# Mutating a minibinder against an ArsR family regulator

The target is a bacterial ArsR family transcriptional regulator.

Target sequence: MNNPAMVHVTYIETTPEKLWAALTSGAFTKLYWFGRRIESDWTVGAPVRFYDSADDSLTDSGEVLVYDEPKTLAYTFKNEFLEERRDDEPGRVTFTIEPAGPKVVKLQVVHDRIPADQVEGWRNGWGPILANLKTYLETGHTLEIAL

Starting minibinder: MEEEKREVLELIKKNGLTNQQAMFLNWVASSDKDAAQRSERLRARFPGVDADDFLRILELFYEISAAQ

Structure prediction before any mutation:
Amino acid sequence: MNNPAMVHVTYIETTPEKLWAALTSGAFTKLYWFGRRIESDWTVGAPVRFYDSADDSLTDSGEVLVYDEPKTLAYTFKNEFLEERRDDEPGRVTFTIEPAGPKVVKLQVVHDRIPADQVEGWRNGWGPILANLKTYLETGHTLEIAL
Amino acid sequence: MEEEKREVLELIKKNGLTNQQAMFLNWVASSDKDAAQRSERLRARFPGVDADDFLRILELFYEISAAQ
Repeated sequence: MNNPAMVHVTYIETTPEKLWAALTSGAFTKLYWFGRRIESDWTVGAPVRFYDSADDSLTDSGEVLVYDEPKTLAYTFKNEFLEERRDDEPGRVTFTIEPAGPKVVKLQVVHDRIPADQVEGWRNGWGPILANLKTYLETGHTLEIAL
Repeated sequence: MEEEKREVLELIKKNGLTNQQAMFLNWVASSDKDAAQRSERLRARFPGVDADDFLRILELFYEISAAQ
């Protein structure tokens, strides 16, 4: 039995098209998503794969569920880099983008189907990922690690 | 905890880890430390990192996270 969905909302000074590119292009995801380069043919049912940008090892895998550019992106994904998580059921993430002003978009991220023992970990992971995404789109830089 | 934070940042620098790599290791250690420490696949992604340093980095990030 999975836990309830996690929901993250942030407002970003950008355009829907720029945010869409940042979510769907590995050249951008490697900058803010723990060095992970996303790849997909971006059709419903196509594989989604994340690779470590340093050595091209597979880190996560999934499948496209929704590709409604530039409004809604959804895919499944699961951990491929820890042996003990290899057989986990895949989670699901949904990104919803809507204009929130002339130079501002609202990004909602819903992540569900998370195994109970990974909920807190994913809560802790989304914070840095989304903060870096916002900072990158607004400034051209990502955050330094903060402890 | 200030000593632990200093030590992990020194190990990151010593081993040439990028900021994104450090953030990743911080995340995985705080959420899945034991699986990460046992993982040959994860270790293999950091071949230039000293093996004892790698395990120490994971432990330090976990301890820092647990103290908060």

Nothing here was measured: the structures and the effects on binding are all computed predictions.

## S39→A

The binder's S39 sits in a loop, hydrogen bonding to the target's E83 and the backbone of its F81. The prediction flags alanine as probably looser than the starting design, which remains the parent sequence. The variant has no reliable placement on the target. Alanine lacks serine's hydroxyl, so lost hydrogen bonding is the likely cost.

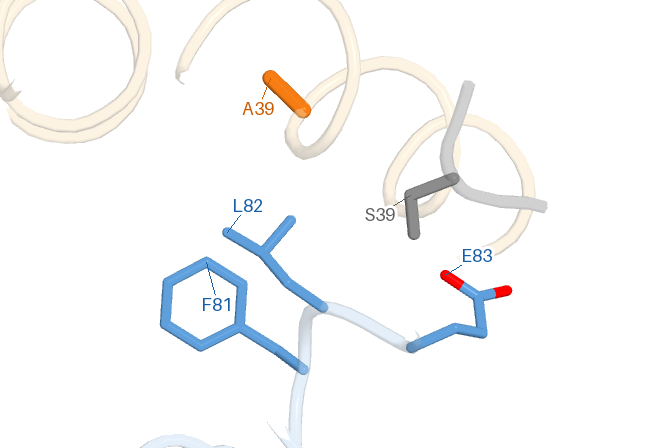
S39→A overlaid on the parent's pose, with the old side chain gray, the new one orange, and target F81, L82 and E83 blue. Here and below, any dashes link polar atoms that lie close in one sampled model; only those that persist from model to model count as bonds in the text.

## V8→I, F24→Y and R41→I

In the binder, V8 grazes target L147, F24 rests against target F34, R36 and F81, and R41 hydrogen bonds with target E80 and E83. Predicted binding goes down sharply, and no clear pose emerges. Tyrosine may push a hydroxyl into an aromatic cluster, or isoleucine may fail to replace arginine's polar reach.

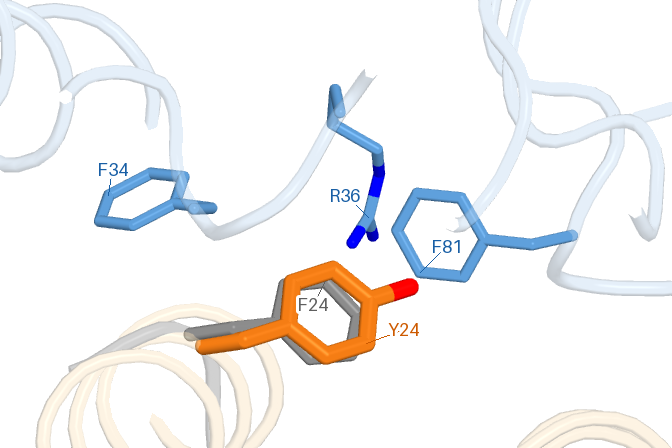
F24→Y overlaid on the parent's pose, beside target F34, R36 and F81.

## D32→Q

D32, in the loop after binder helix 2, touches target L82 and forms a salt bridge with target R85. Modelled engagement intensifies, and this variant becomes the parent sequence.

Q32 keeps the L82 contact and trades the salt bridge for a hydrogen bond to target Q118, while binder R41 gains contact with target F81. Reaching Q118 may be worth more here than the charge pair.

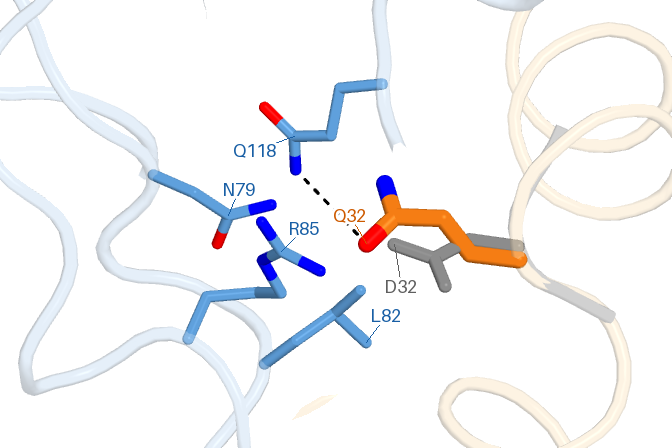
D32→Q among target N79, L82, R85 and Q118.

## W27→F, A35→E and R45→Q

W27, on binder helix 2, lies against target F34, F81, W122 and G125 and hydrogen bonds to the G121 backbone. Binder A35 touches target E84, and R45 bonds to target S57. The trio is flagged as probably far looser than the parent sequence, with no dependable pose. Phenylalanine cannot make tryptophan's hydrogen bond, and a long, charged side chain may fit poorly at position 35.

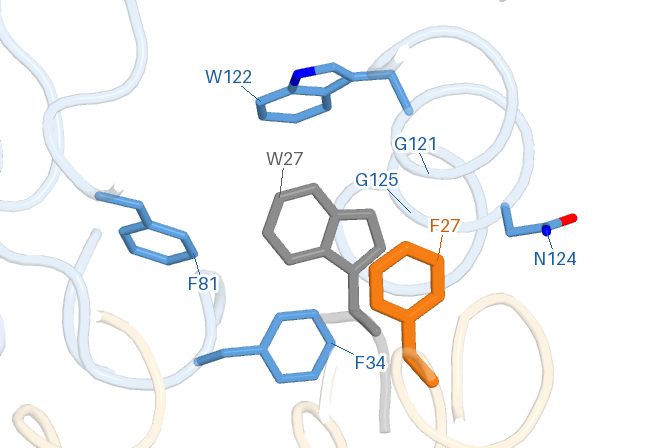
W27→F with target F34, F81, G121 and W122.

## N19→H, F24→L and R45→G

The binder's N19 hydrogen bonds to the target backbone at L143 and I145, its F24 meets target F34 and F81, and its R45 bonds to target S57. Computed binding drops steeply, leaving the new contacts uncertain. Leucine gives up an aromatic face and glycine can loosen a helix, but no single mutation can be blamed.

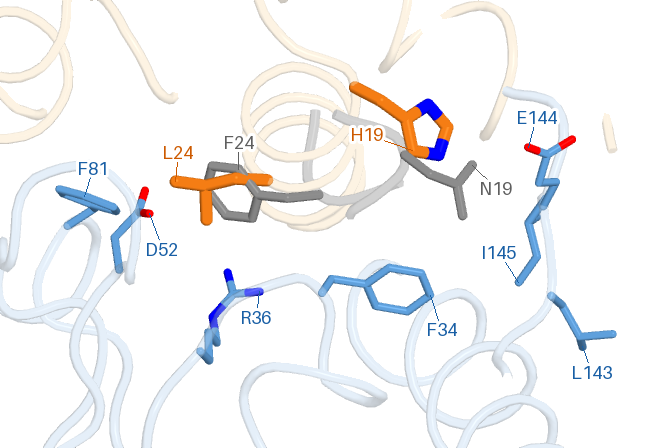
N19→H and F24→L near target F34, F81, L143 and I145.

## W27→F, S30→Y and R45→Q

Binder W27 sits against target F34 and W122, R45 reaches target S57, and S30 on helix 2 has no consistent partner. Predicted engagement strengthens, and all three mutations carry forward.

Y30 lies against target E120, G121 and N124, hydrogen bonding to N124. F27 keeps most of tryptophan's packing, and Q45 still bonds to target S57. Binder Q20 gains a backbone bond to target W33, while M23 and A35 ease away from target I145 and E84. Since W27→F and R45→Q fared badly alongside A35→E, it seems that tyrosine helps, glutamate hurts, or both.

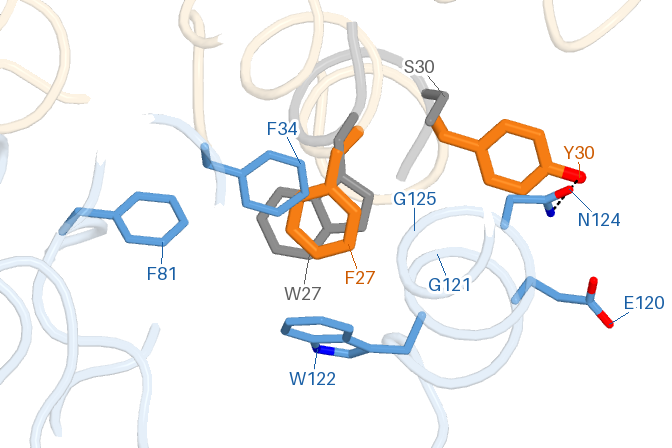
W27→F and S30→Y with target F34, E120, G121, W122 and N124.

## Y30→S, A35→E and L42→F

Binder Y30 covers target E120, G121 and N124, A35 skims target L82 and E84, and L42 on helix 4 leans on target L82. This variant is flagged as probably much looser, and its position is unresolved. Serine would surrender tyrosine's broad contact, while the larger residues may crowd the target's loop.

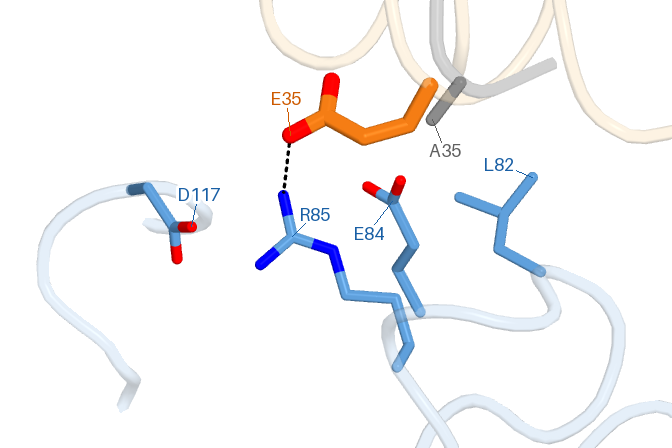
A35→E near target L82, E84 and R85.

## Q20→W, F27→N and E40→N

Q20, on binder helix 2, hydrogen bonds to the target backbone at L31, W33, F34 and G35. Binder F27 meets target F34 and W122, and the E40 backbone bonds to target E83. Expected binding falls a long way, with no trustworthy pose. Tryptophan probably cannot reproduce glutamine's bonding network, and asparagine offers the aromatic patch little.

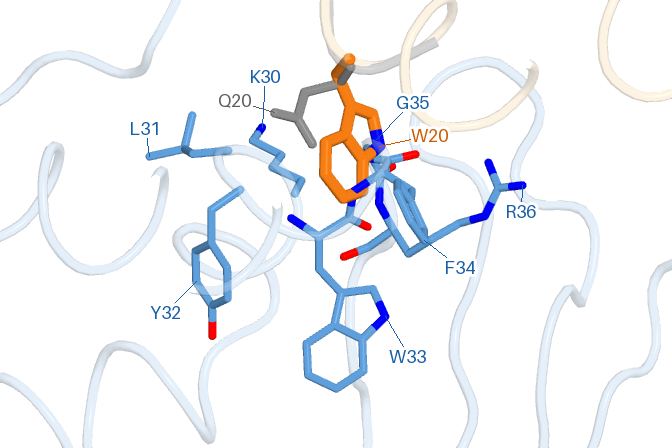
Q20→W overlaid on the parent's pose, beside target K30 through R36.

## N19→F, Q20→I and F27→W

Binder N19 now simply rests on target E144, Q20 holds the backbone around target F34, and F27 touches target F34 and W122. Modelled engagement wanes greatly, and the complex is poorly defined. Isoleucine's side chain cannot hydrogen bond, making the loss of Q20 a plausible cause again.

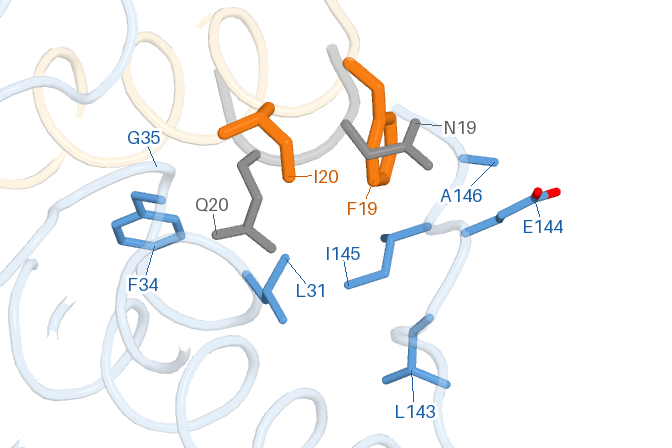
Q20→I and N19→F near target L31, F34, G35 and E144.

## A44→G

A44, in binder helix 4, only brushes target D55. Glycine is flagged as probably looser than the parent sequence. The local contact is unchanged, yet binder K5 and L9 let go of target L147, while M23 picks up target I145 and L147. Glycine may destabilize the helix, though the local contacts do not explain these distant shifts.

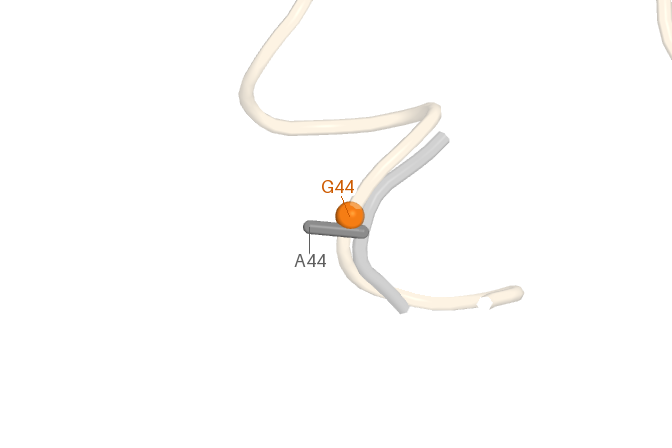
A44→G, with no target residue close enough to draw.

## M1→S, Y30→S and Q32→F

Binder M1 has no regular partner, Y30 lies along target E120, G121 and N124, and Q32 touches target L82 and Q118. Predicted binding goes down markedly.

S1 remains free, S30 scarcely reaches the target, and F32 rests on target L82, R85 and Q118. Binder K5 and Q20 lose their bonds to target L147 and W33. Removing the tyrosine ring may cost more than the new phenylalanine supplies.

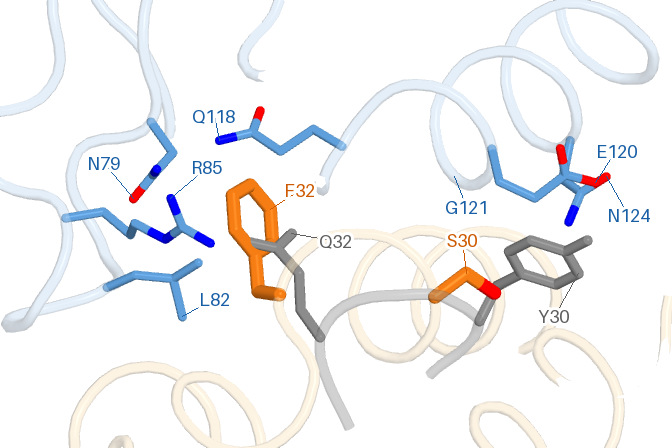
Q32→F and Y30→S with target L82, R85, Q118 and N124.

## N19→D, F27→W and Y30→S

On binder helix 2, N19 touches target E144, F27 meets target F34 and W122, and Y30 bonds to target N124. Computed engagement fades severely, without a settled pose. Losing tyrosine's packing is again a suspect, as is replacing the small, neutral amide at position 19.

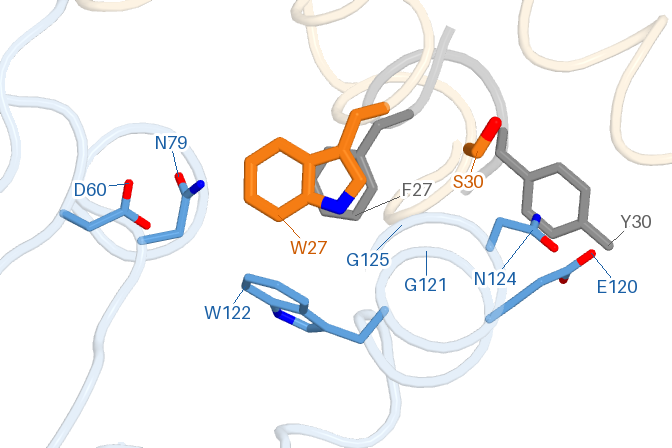
F27→W and Y30→S near target E120, G121, W122 and N124.

## F27→W, Q32→D and E63→R

Binder F27 sits on target F34, G121, W122 and G125, Q32 rests on target L82 and Q118, and E63 in helix 5 makes no lasting contact. The combination is flagged as probably tighter and becomes the parent sequence.

W27 adds a hydrogen bond to the target's G121 backbone. D32 now both pairs with target R85 and bonds to Q118, which may explain why aspartate suits this background although glutamine was favored earlier. Binder A35, L42 and I64 gain contacts with target E84, F81 and L147, respectively, while Y30 loses target N124. R63 finds no partner, but an indirect contribution remains possible.

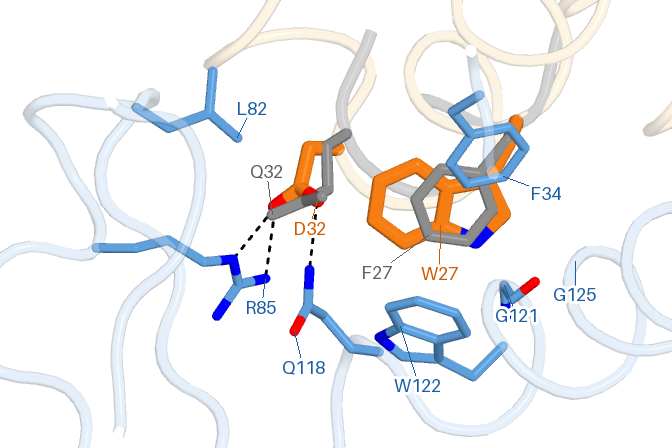
F27→W and Q32→D with target F34, R85, Q118, G121 and W122.

## K5→I

K5, in binder helix 1, lies against the target's last residue, L147, and hydrogen bonds to its backbone. Predicted binding plunges. I5 makes no sustained contact, and binder D32 loses its packing against target R85. Lysine's length and charged tip probably suit the end of the target chain in a way that a short, branched hydrocarbon cannot.

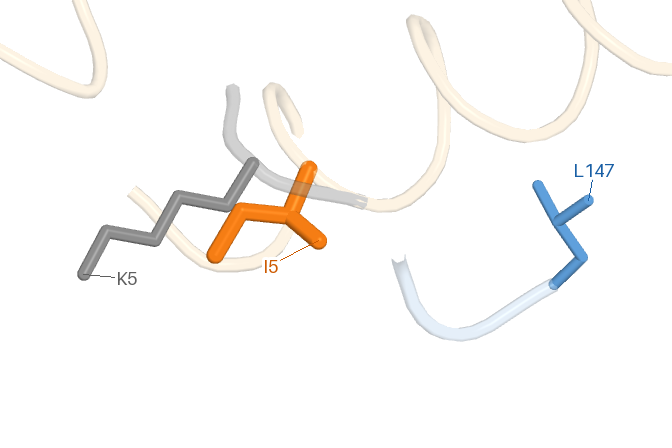
K5→I beside target L147.

## L9→I, Y30→K and A35→K

Binder L9, Y30 and A35 touch target L147, E120 and E84, respectively. Modelled engagement weakens greatly, and the binder cannot be placed with confidence. Lysines near glutamates look attractive, but side-chain shape may matter more than charge here, and L9→I could also contribute.

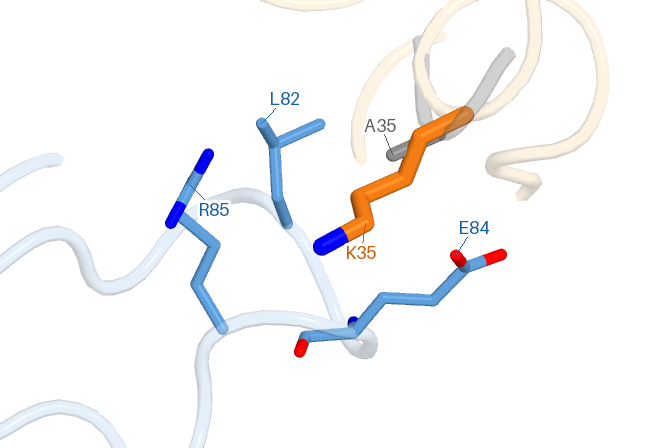
A35→K overlaid on the parent's pose, near target L82, E84 and R85.

## L9→I, S31→Y and R41→W

Binder L9 meets target L147, S31 sits against target G121, and R41 engages target E80, F81 and E83. This set is flagged as probably far looser, with no convincing pose. Tyrosine may be too large for the close approach to G121, and tryptophan may disrupt arginine's fit along the target loop.

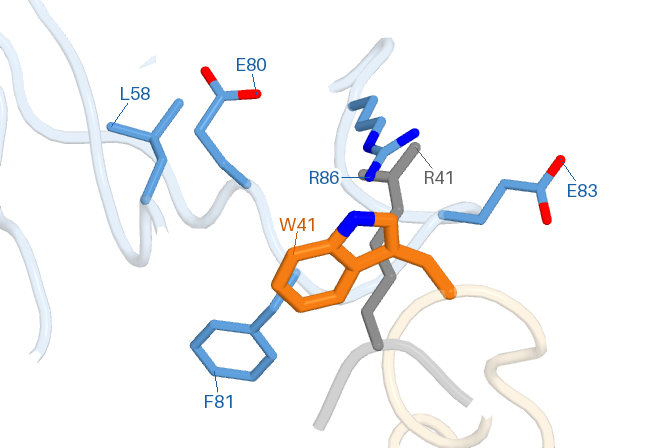
R41→W with target E80, F81 and E83.

## N19→I, Q20→R and R38→K

Binder N19 touches target E144, Q20 bonds to the target backbone between L31 and G35, and R38 in helix 3 forms a salt bridge with target E84. Expected binding goes far down, and the arrangement is uncertain. Lysine preserves the charge at 38, so suspicion falls more on the lost amides, especially the closely fitted Q20.

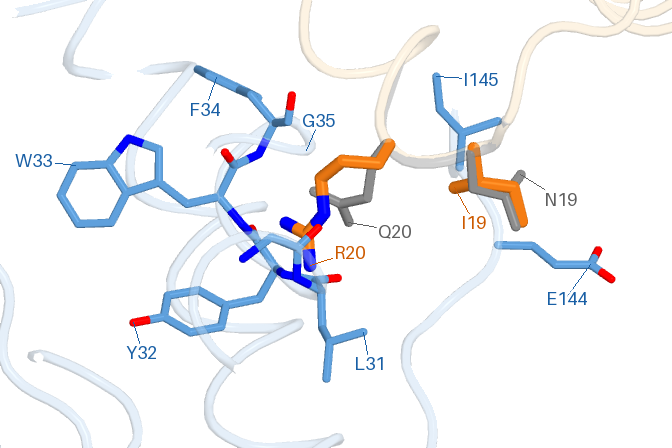
Q20→R and N19→I overlaid on the parent's pose, near target L31, F34, G35 and E144.

## N19→L, S39→R and R41→K

Binder N19 rests on target E144, S39 bonds to target E83, and R41 holds target E80, F81 and E83. Predicted engagement falls away sharply, leaving no firm pose. As with alanine, arginine at 39 removes a small hydroxyl that may secure the target loop, though here the other mutations could share the blame.

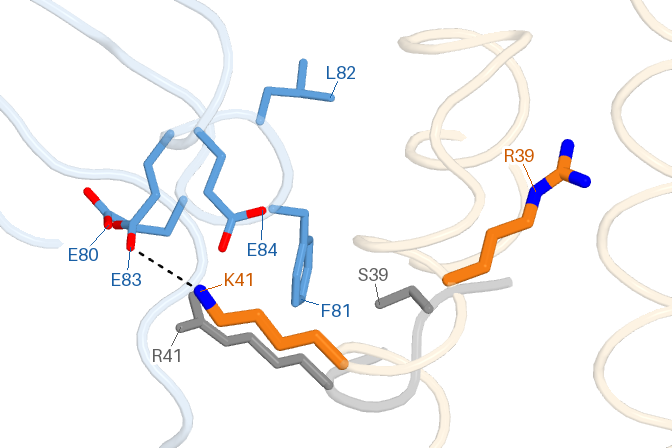
R41→K and S39→R beside target E80 through E84.

## A22→M, M23→T and F61→M

Binder A22 grazes target I145, M23 nestles against target F34, P128 and I129, and F61 covers target I145 and L147. The variant is flagged as probably much looser, and its contacts are unresolved. Shortening M23 and removing the F61 ring may leave this hydrophobic surface poorly covered.

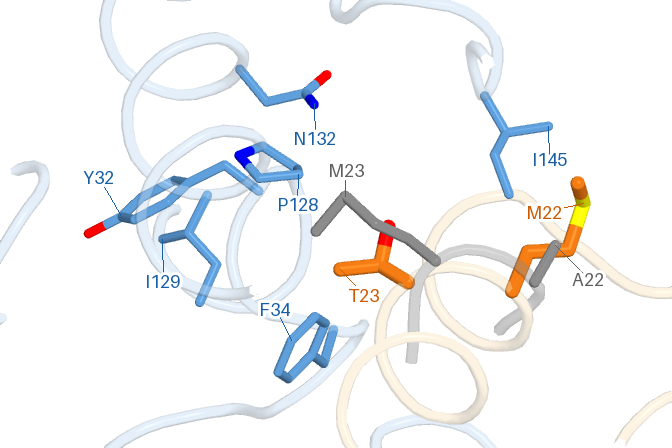
M23→T and A22→M overlaid on the parent's pose, near target F34, P128, I129 and I145.

## What the predictions favor

The best design comes from the F27→W, Q32→D and E63→R variant and is predicted to bind far better than the start. With positions 27 and 32 restored, its net mutations are S30→Y, R45→Q and E63→R.

Final sequence: MEEEKREVLELIKKNGLTNQQAMFLNWVAYSDKDAAQRSERLRAQFPGVDADDFLRILELFYRISAAQ

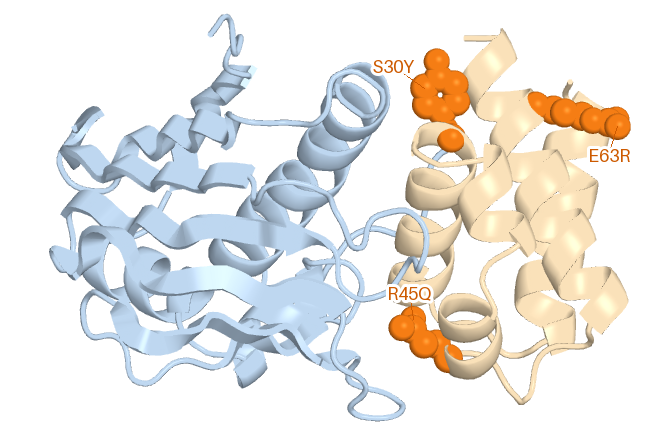
The final complex, with the target pale blue, the binder pale orange and side chains that differ from the start as orange spheres.

The predictions favor a binder whose helix 2 carries the core of the interface. Glutamine at 20 bonds to the target backbone, while M23, F24 and an aromatic residue at 27 cover the hydrophobic surface around target F34. Tyrosine at 30 appears to extend that contact toward target E120. These preferences are inferred from combined mutations.

At the edges, single mutations support lysine at 5 for target L147, serine at 39 for target E83, and alanine over glycine at 44. Position 32 seems best served by a polar side chain that bonds to target Q118. In the best model, binder L9, F61 and I64 gather around target L147, while R38, R41 and L42 hold the target's E80 to E84 loop.

The predictions discourage stripping the polar groups from binder K5 or S39. Every combination that replaces binder N19, Q20, F24, Y30 or R41, or puts a long, charged residue at 35, also fares much worse, so those changes are best avoided unless tested individually.